The target was the ATP synthase epsilon chain from the Parcubacteria group.

Target sequence: MNQELTFELITPDGPQFSGQAYEVMIPTPLGQIAVLPNHRPLITIISPGVISIRRHAEDSDEQLEDLASAGGVAEISGHRVRALTDSAEHAENINELKAKEALAKAQELRATAADQVSLADVTALIELNLARLKVAELKRRRHVR

Starting binder sequence: MVVNVKIYSKKEGEYLTETEIDENKSNFIALKGDYTYIINFKSDDEIAVKVLDKDDNEVEEVTEKVEDGKTYTITVEQ

In silico complex, binder last:
């Protein structure tokens, strides 16, 4: 039986991915979730991290498409997965140097909290930029070479 | 410890997913059909694949002793 999902990843700036997939991997508070076709309806929180897409069942891990995500909510039903995230960036659009600079700034802010800085906000910035750096690393491994 | 795991379903007659499991990281969860497959370390040298039905009742558990860096195929009935 040939099984496929329709996957959409949507941010306030518009769709960042829309297409068919066999498997969508999403970071959640419970762990990484791999969504395969025909699962019953489910809504879950997306943790900041890497969202990965396998377009076809036979694709190797080297052919996965990766996006860095700030987190959000995923709606899963039968043959559809729809991720609504505050921010997401496909590997092609990530500037690794800027992500390193943003990570360092966020870590410094957390370490030197002179005011009552929101720990949740600073942690989110750290996690988003770690996700961006992870996607950049995966892009180097998957497409090198 | 890190291991690679392939999950094979007898009911479906096919592999469901393949993933790397790191002892120091969160669980890996696969969602297909009416079932939820949870892969994690049960102890420092043993992994478990638990299968939950649509009501989240555990209906199967398969365990495997593992070594760092190796690949294992875990067969589940569901």
């Amino acid at each position: 039986m040939n099984q496929e999902l329709t996957f959409e990843l949507i941010t306030p700036d518009g769709p960042q991915f829309s297409g068919q997939a066999y498997e969508v991997m999403i970071p959640t508070p419970l762990g990484q979730i791999a969504v395969l076709p025909n699962h019953r309806p489910l809504i879950t929180i997306i943790s900041p991290g890497v969202i990965s897409i396998r377009r076809h069942a036979e694709d190797s891990d080297e052919q996965l498409e990766d996006l860095a995500s700030a987190g959000g909510v995923a709606e899963i039903s039968g043959h559809r997965v729809r991720a609504l995230t505050d921010s997401a960036e496909h590997a092609e659009n990530i500037n690794e140097l800027k992500a390193k600079e943003a990570l360092a700034k966020a870590q410094e802010l957390r370490a030197t909290a002179a005011d009552q800085v929101s720990l949740a906000d600073v942690t989110a910035l750290i996690e988003l930029n770690l996700a961006r750096l992870k996607v950049a690393e995966l892009k180097r491994r998957r497409h090198v070479r | 410890m890190v291991v690679n795991v392939k999950i094979y379903s007898k009911k479906e007659g096919e592999y469901l997913t393949e993933t790397e499991i790191d002892e120091n990281k969160s669980n890996f969860i696969a969602l297909k059909g009416d079932y939820t497959y949870i892969i994690n370390f049960k102890s420092d040298d043993e992994i478990a694949v638990k299968v939950l039905d649509k009501d989240d009742n555990e209906v199967e558990e398969v365990t495997e002793k593992v070594e760092d860096g190796k690949t294992y195929t875990i067969t589940v009935e569901q």

Every structure and binding outcome I describe was computed, not measured.

The first design changed E to M at position 14, on the binder's second strand, where the glutamate had no lasting contact with the target. In this model, the edit appeared to leave the binder better at binding, and it was kept. M14 settled against the target's Q3 and Y22, and binder K32 gained a hydrogen bond to Q3, although binder G33 lost its backbone bond to target N38. The flexible, nonpolar methionine probably reached a surface the glutamate had left unused.

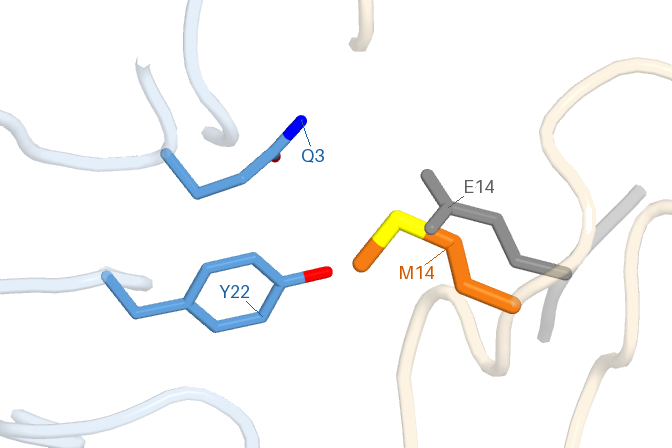
E to M at position 14, with the old side chain in gray, the new one in orange, and target residues Q3 and Y22 in blue. Each close-up shows one of several predicted models, with close polar atoms joined by dashes; the description keeps to bonds found in a majority of the models.

Next came Y to M at position 15 and K to Y at position 54. Y15, on the second strand, had a backbone hydrogen bond to target Y22, while K54, in a loop, grazed target R40. Following these edits, predicted binding was about unchanged, and neither was kept. M15 preserved the backbone bond, which presumably needed no particular side chain. Y54 leaned on R40, with no evident net benefit.

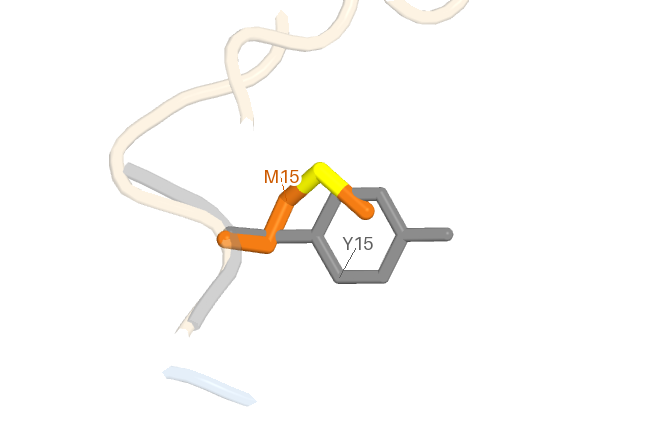
Y to M at position 15, with no target residue near enough to be drawn.

On the third strand, a design combined I to E at position 29 with A to Q at position 30. I29 had nestled against target L30 and I33 and shared backbone hydrogen bonds with target Q32 and A34, while binder A30 only brushed A34. If I had to sum up the prediction, it would be far worse. The binder could no longer be placed reliably on the target. I suspect the cost of burying a charge against nonpolar residues, though the larger glutamine may have contributed.

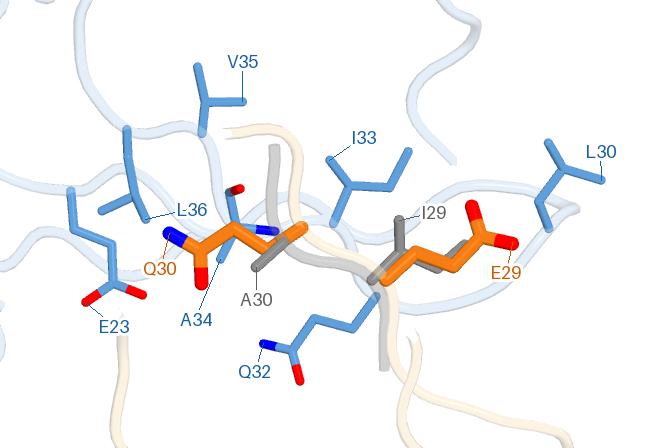
I to E at position 29 and A to Q at position 30, overlaid on the earlier design's pose, with target L30, Q32, I33 and A34.

Then came S to K at position 26, a loop site where the serine had lightly touched target G31. The calculation placed it about level with the best design so far, so it was set aside. K26 hydrogen-bonded to the backbone of target P29 and rested against G31. Those added contacts brought no clear gain, perhaps because pinning down a long, mobile side chain has its own cost.

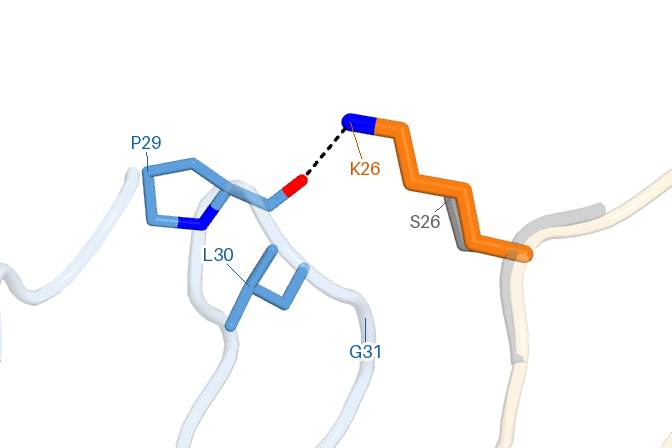
S to K at position 26, beside target P29, L30 and G31.

Another design changed M to Y at position 14, replacing the side chain that lay against target Q3 and Y22. The way I saw it, this was a large loss for predicted binding, and methionine stayed. Y14 hydrogen-bonded to Q3 but gave up the packing on Y22, while binder G33 regained its bond to target N38. A rigid ring may have fitted poorly here, but the contacts hardly explained so large a drop.

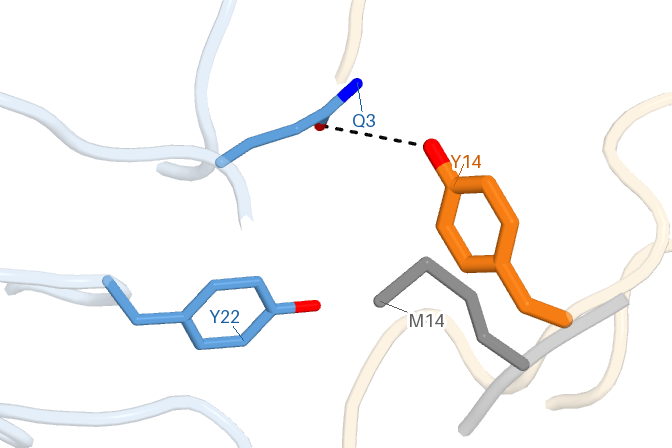
M to Y at position 14, with target Q3 and Y22.

M to K at position 14 was then paired with E to R at position 18. M14 had touched target Q3 and Y22, and E18, on the same strand, sat near the similarly negative target D61. In this model, the pair left binding much the same and was not kept. K14 found no stable contact, and R18 packed against target R54, trading one like-charge neighbor for another. Binder K32 lost its bond to Q3, and G33 switched from target P37 to N38. The arginine's packing may have offset the loss of methionine, but the two effects could not be separated.

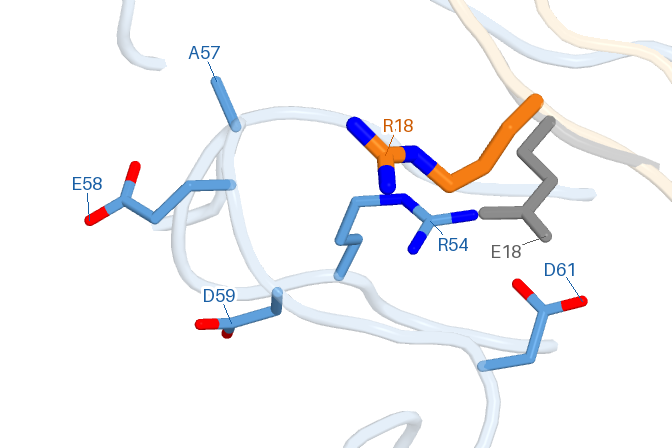
E to R at position 18, with target residues including R54 and D61.

The next pair was L to M at position 16 and F to G at position 28. L16 had a backbone hydrogen bond to target Y22, and F28, on the third strand, covered target Q32 and A34. Following these edits, the complex showed severely impaired binding in the prediction. No trustworthy arrangement of the two proteins emerged. Glycine seemed the likelier cause, since it removes the ring and tends to loosen a strand, but it was not tested alone.

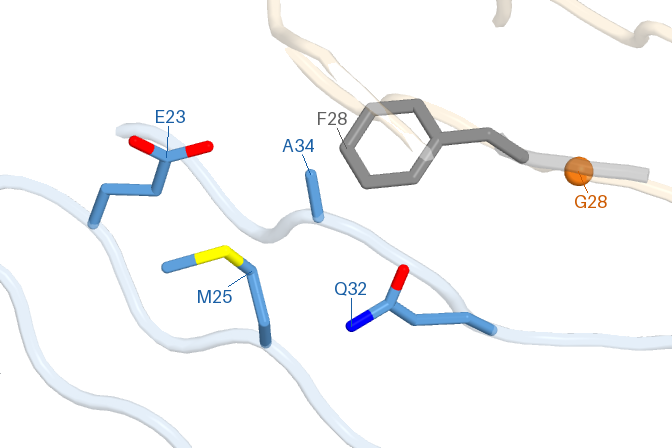
F to G at position 28, with target E23, M25, Q32 and A34.

On the second strand, L to A at position 16 came with T to I at position 17. L16 had its backbone bond to target Y22, and T17 hydrogen-bonded to target E23. In a word, the predicted result was worse. A16 made no lasting contact, and I17 only skimmed target E23 and L36. Binder M14 also lost its hold on Y22, and K32 its bond to target Q3. Isoleucine has no hydroxyl to offer E23, and the smaller alanine may have let the strand shift.

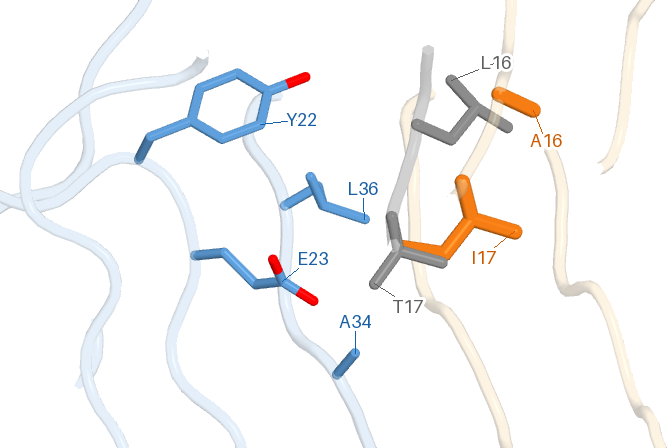
L to A at position 16 and T to I at position 17, with target Y22, E23, A34 and L36.

I to V at position 29 took a single carbon from the side chain that rested on target L30 and I33. The calculation put this design below the best design so far. V29 retained the backbone bonds to target Q32 and A34 and still met I33, but no longer packed against L30. Binder E18 gained a backbone bond to target R54, which evidently did not compensate. I inferred that isoleucine's extra reach mattered on this nonpolar patch.

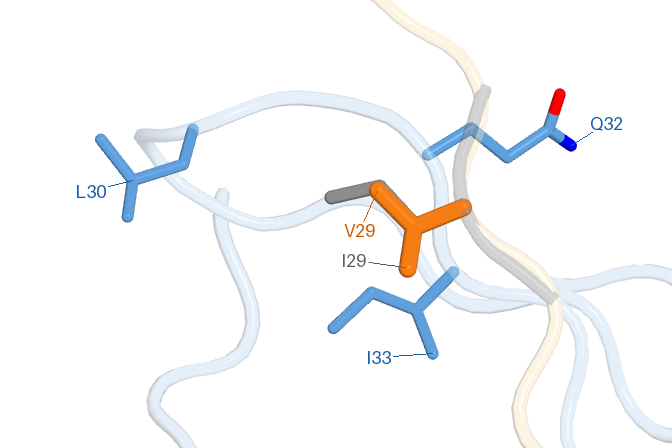
I to V at position 29, with target L30, Q32 and I33.

Then there was E to V at position 20 with G to V at position 33. E20, on the second strand, had formed a salt bridge with target R141, and G33, in the loop after the third strand, a backbone bond with target P37. As I read it, this was a heavy loss for predicted binding. The model gave no dependable placement for the binder. Removing the charge could have hurt, as could forcing a branched side chain into a glycine loop.

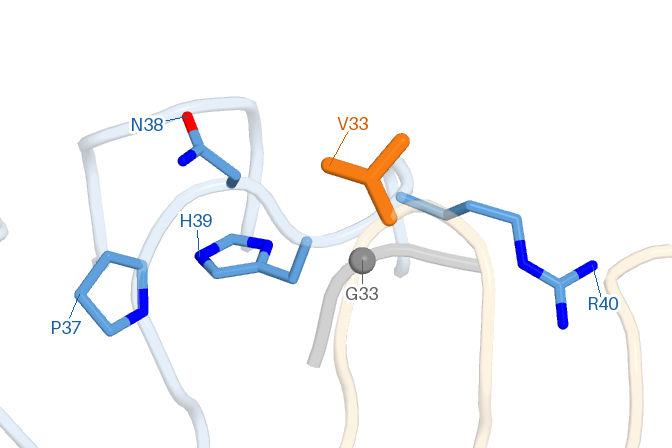
G to V at position 33, with target P37, N38, H39 and R40.

Another design joined F to L at position 28 with G to P at position 33. F28 had lain across target Q32 and A34, and G33 had bonded to the backbone of target P37. In this model, the edits appeared to leave the binder far worse at binding. Its position on the target became uncertain. Leucine offers less flat surface than phenylalanine, and proline restricts the backbone and lacks an amide hydrogen, so either could have been responsible.

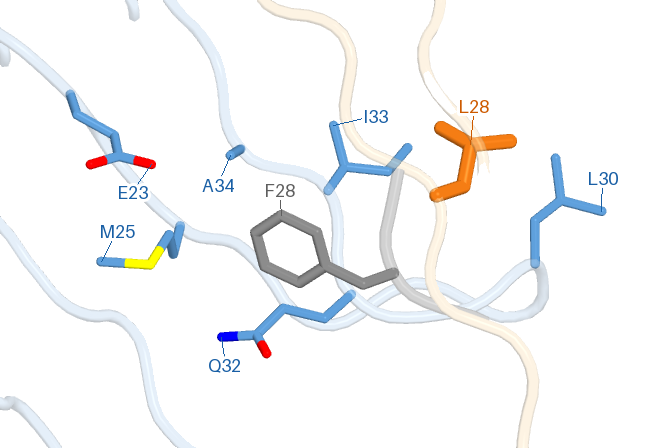
F to L at position 28, overlaid on the earlier design's pose, with target residues including M25, Q32 and A34.

G to Y at position 33 came by itself, again replacing the backbone partner of target P37. Following this edit, computed binding was greatly impaired. There was no reliable complex to inspect, but this time the damage could be traced to one position. Since the valine and proline designs had fared similarly, the loop probably needed either glycine's small size or its unusual backbone freedom.

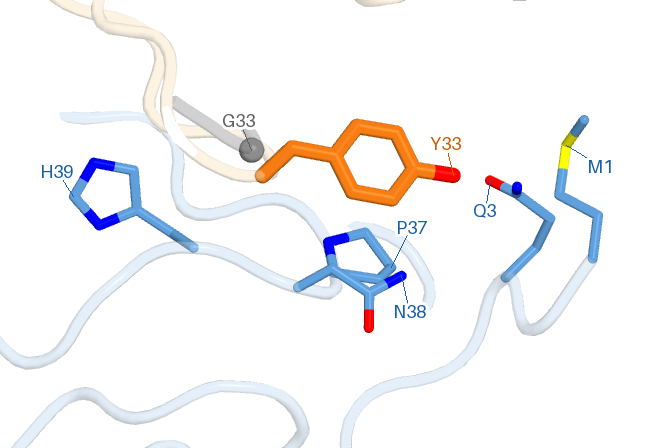
G to Y at position 33, with target M1, Q3, P37, N38 and H39.

The best design so far still carried only the methionine edit when it received I to L at position 7 and S to K at position 26. I7, on the first strand, had no persistent target contact, and S26 just reached target G31. My one-word summary of the prediction was better, and both edits were kept. K26 bonded to the backbone of target P29 and lay against L30 as well as G31, while binder G33 recovered its bond to target N38. L7 made no lasting contact. Because the lysine alone had been neutral, leucine seemed to help indirectly, perhaps by adjusting the binder's internal packing.

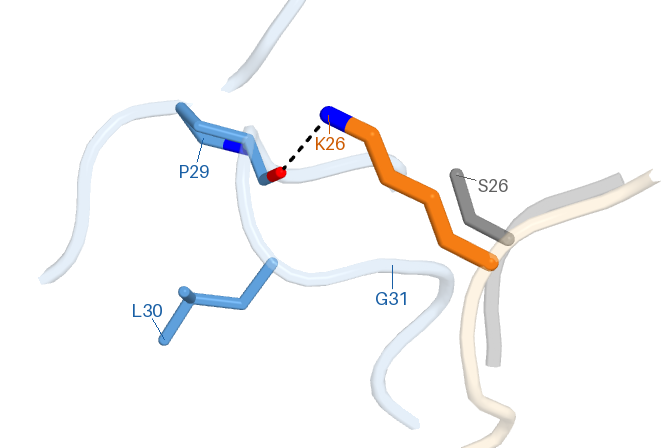
S to K at position 26, shown with target P29, L30 and G31.

Onto that design went Y to L at position 15 and N to P at position 27. Y15 had its backbone bond to target Y22, and N27, in the loop before the third strand, paired with the backbone of target Q32. The calculation placed the result above the best design so far, and both edits were carried forward. L15 only grazed Y22, and P27 kept the Q32 bond, so the contacts did not explain the gain. Proline may have steadied the loop in a suitable shape, though neither edit was tested separately.

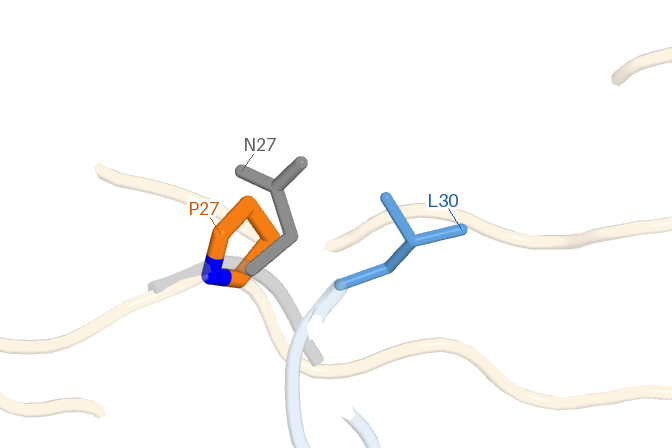
N to P at position 27, with target L30.

Next were T to H at position 19 and T to V at position 63. T19, on the second strand, had faint contact with target Q32, and T63, on the sixth, had no stable target contact. To my eye, this was a loss for predicted binding, and both threonines stayed. H19 hydrogen-bonded to Q32, while V63 still had no target partner. Binder G33 exchanged target P37 for R40, binder K32 bonded to the P37 backbone, and binder E18 lost contact with target D61. The new hydrogen bonds may have come with a poorer overall fit, but the cause was unclear.

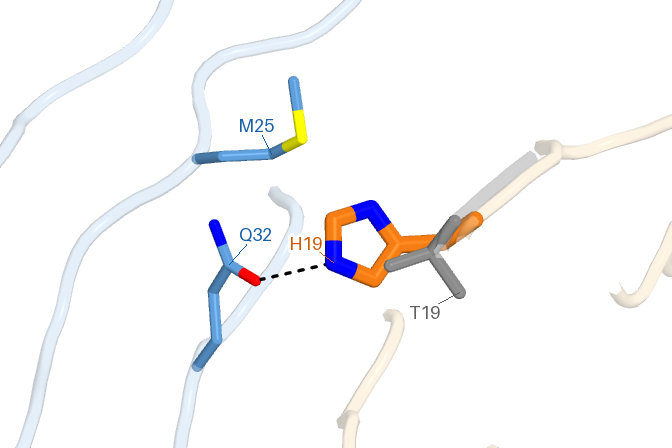
T to H at position 19, with target M25 and Q32.

T to I at position 17 was also combined with L to N at position 31. T17 had bonded to target E23. L31, on the third strand, had pressed against target I33 and H39 and made backbone bonds with A34 and L36. In this model, the pair appeared to leave the binder far worse at binding. No convincing bound arrangement was found. Polar asparagine was probably a poor substitute for leucine's packing, although losing the threonine hydroxyl may have added to the damage.

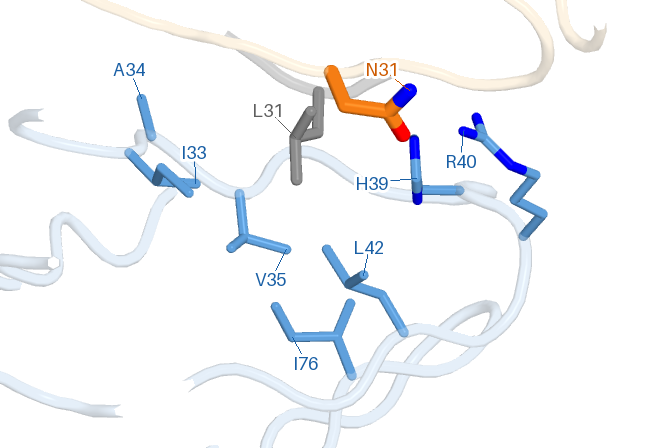
L to N at position 31, overlaid on the earlier design's pose, with target residues including I33, A34 and H39.

The overall best design therefore carried E to M at position 14, I to L at position 7, S to K at position 26, Y to L at position 15 and N to P at position 27. It was predicted to bind far better than the starting design, with a confidently modelled interface.

Final binder sequence: MVVNVKLYSKKEGMLLTETEIDENKKPFIALKGDYTYIINFKSDDEIAVKVLDKDDNEVEEVTEKVEDGKTYTITVEQ

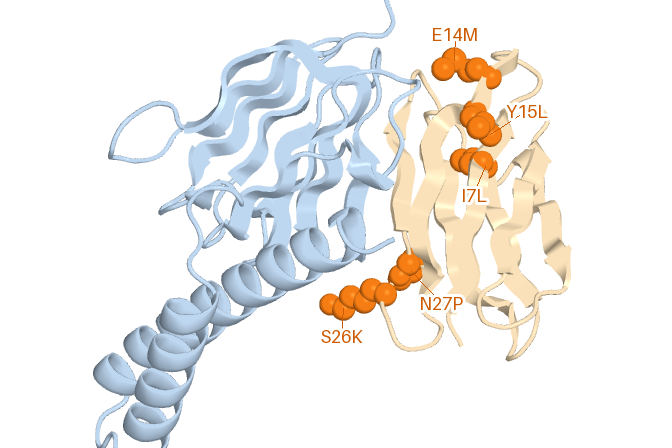
The whole final complex, with the target in pale blue, the binder in pale orange, and the side chains that differ from the start as orange spheres.

So what did this target want? The predictions favored a binder whose residues 27 to 33 ran backbone to backbone along the target from Q32 to N38. Along that stretch they favored large nonpolar side chains: F28 over target Q32 and A34, I29 reaching both target L30 and I33, and L31 against target I33 and H39. They also favored glycine at binder position 33. The evidence was most direct for positions 29 and 33, which were edited alone.

At the edges, the favored design had a flexible methionine at position 14 against target Y22, a hydrogen-bonding threonine at 17 facing target E23, and K32 touching target Q3 and L36. Its D56 formed a salt bridge with target R40, though no edit tested that. K26 improved the prediction only in company with L7, and P27 and L15 were supported only as a pair.

The predictions argued against shortening binder position 29 and against tyrosine at 14 or 33. Less directly, they disfavored a charge at 29, a smaller residue at 28, a polar one at 31 and isoleucine at 17. Above all, they favored preserving the paired strand and its nonpolar packing, since an added hydrogen bond was no guarantee of better predicted binding.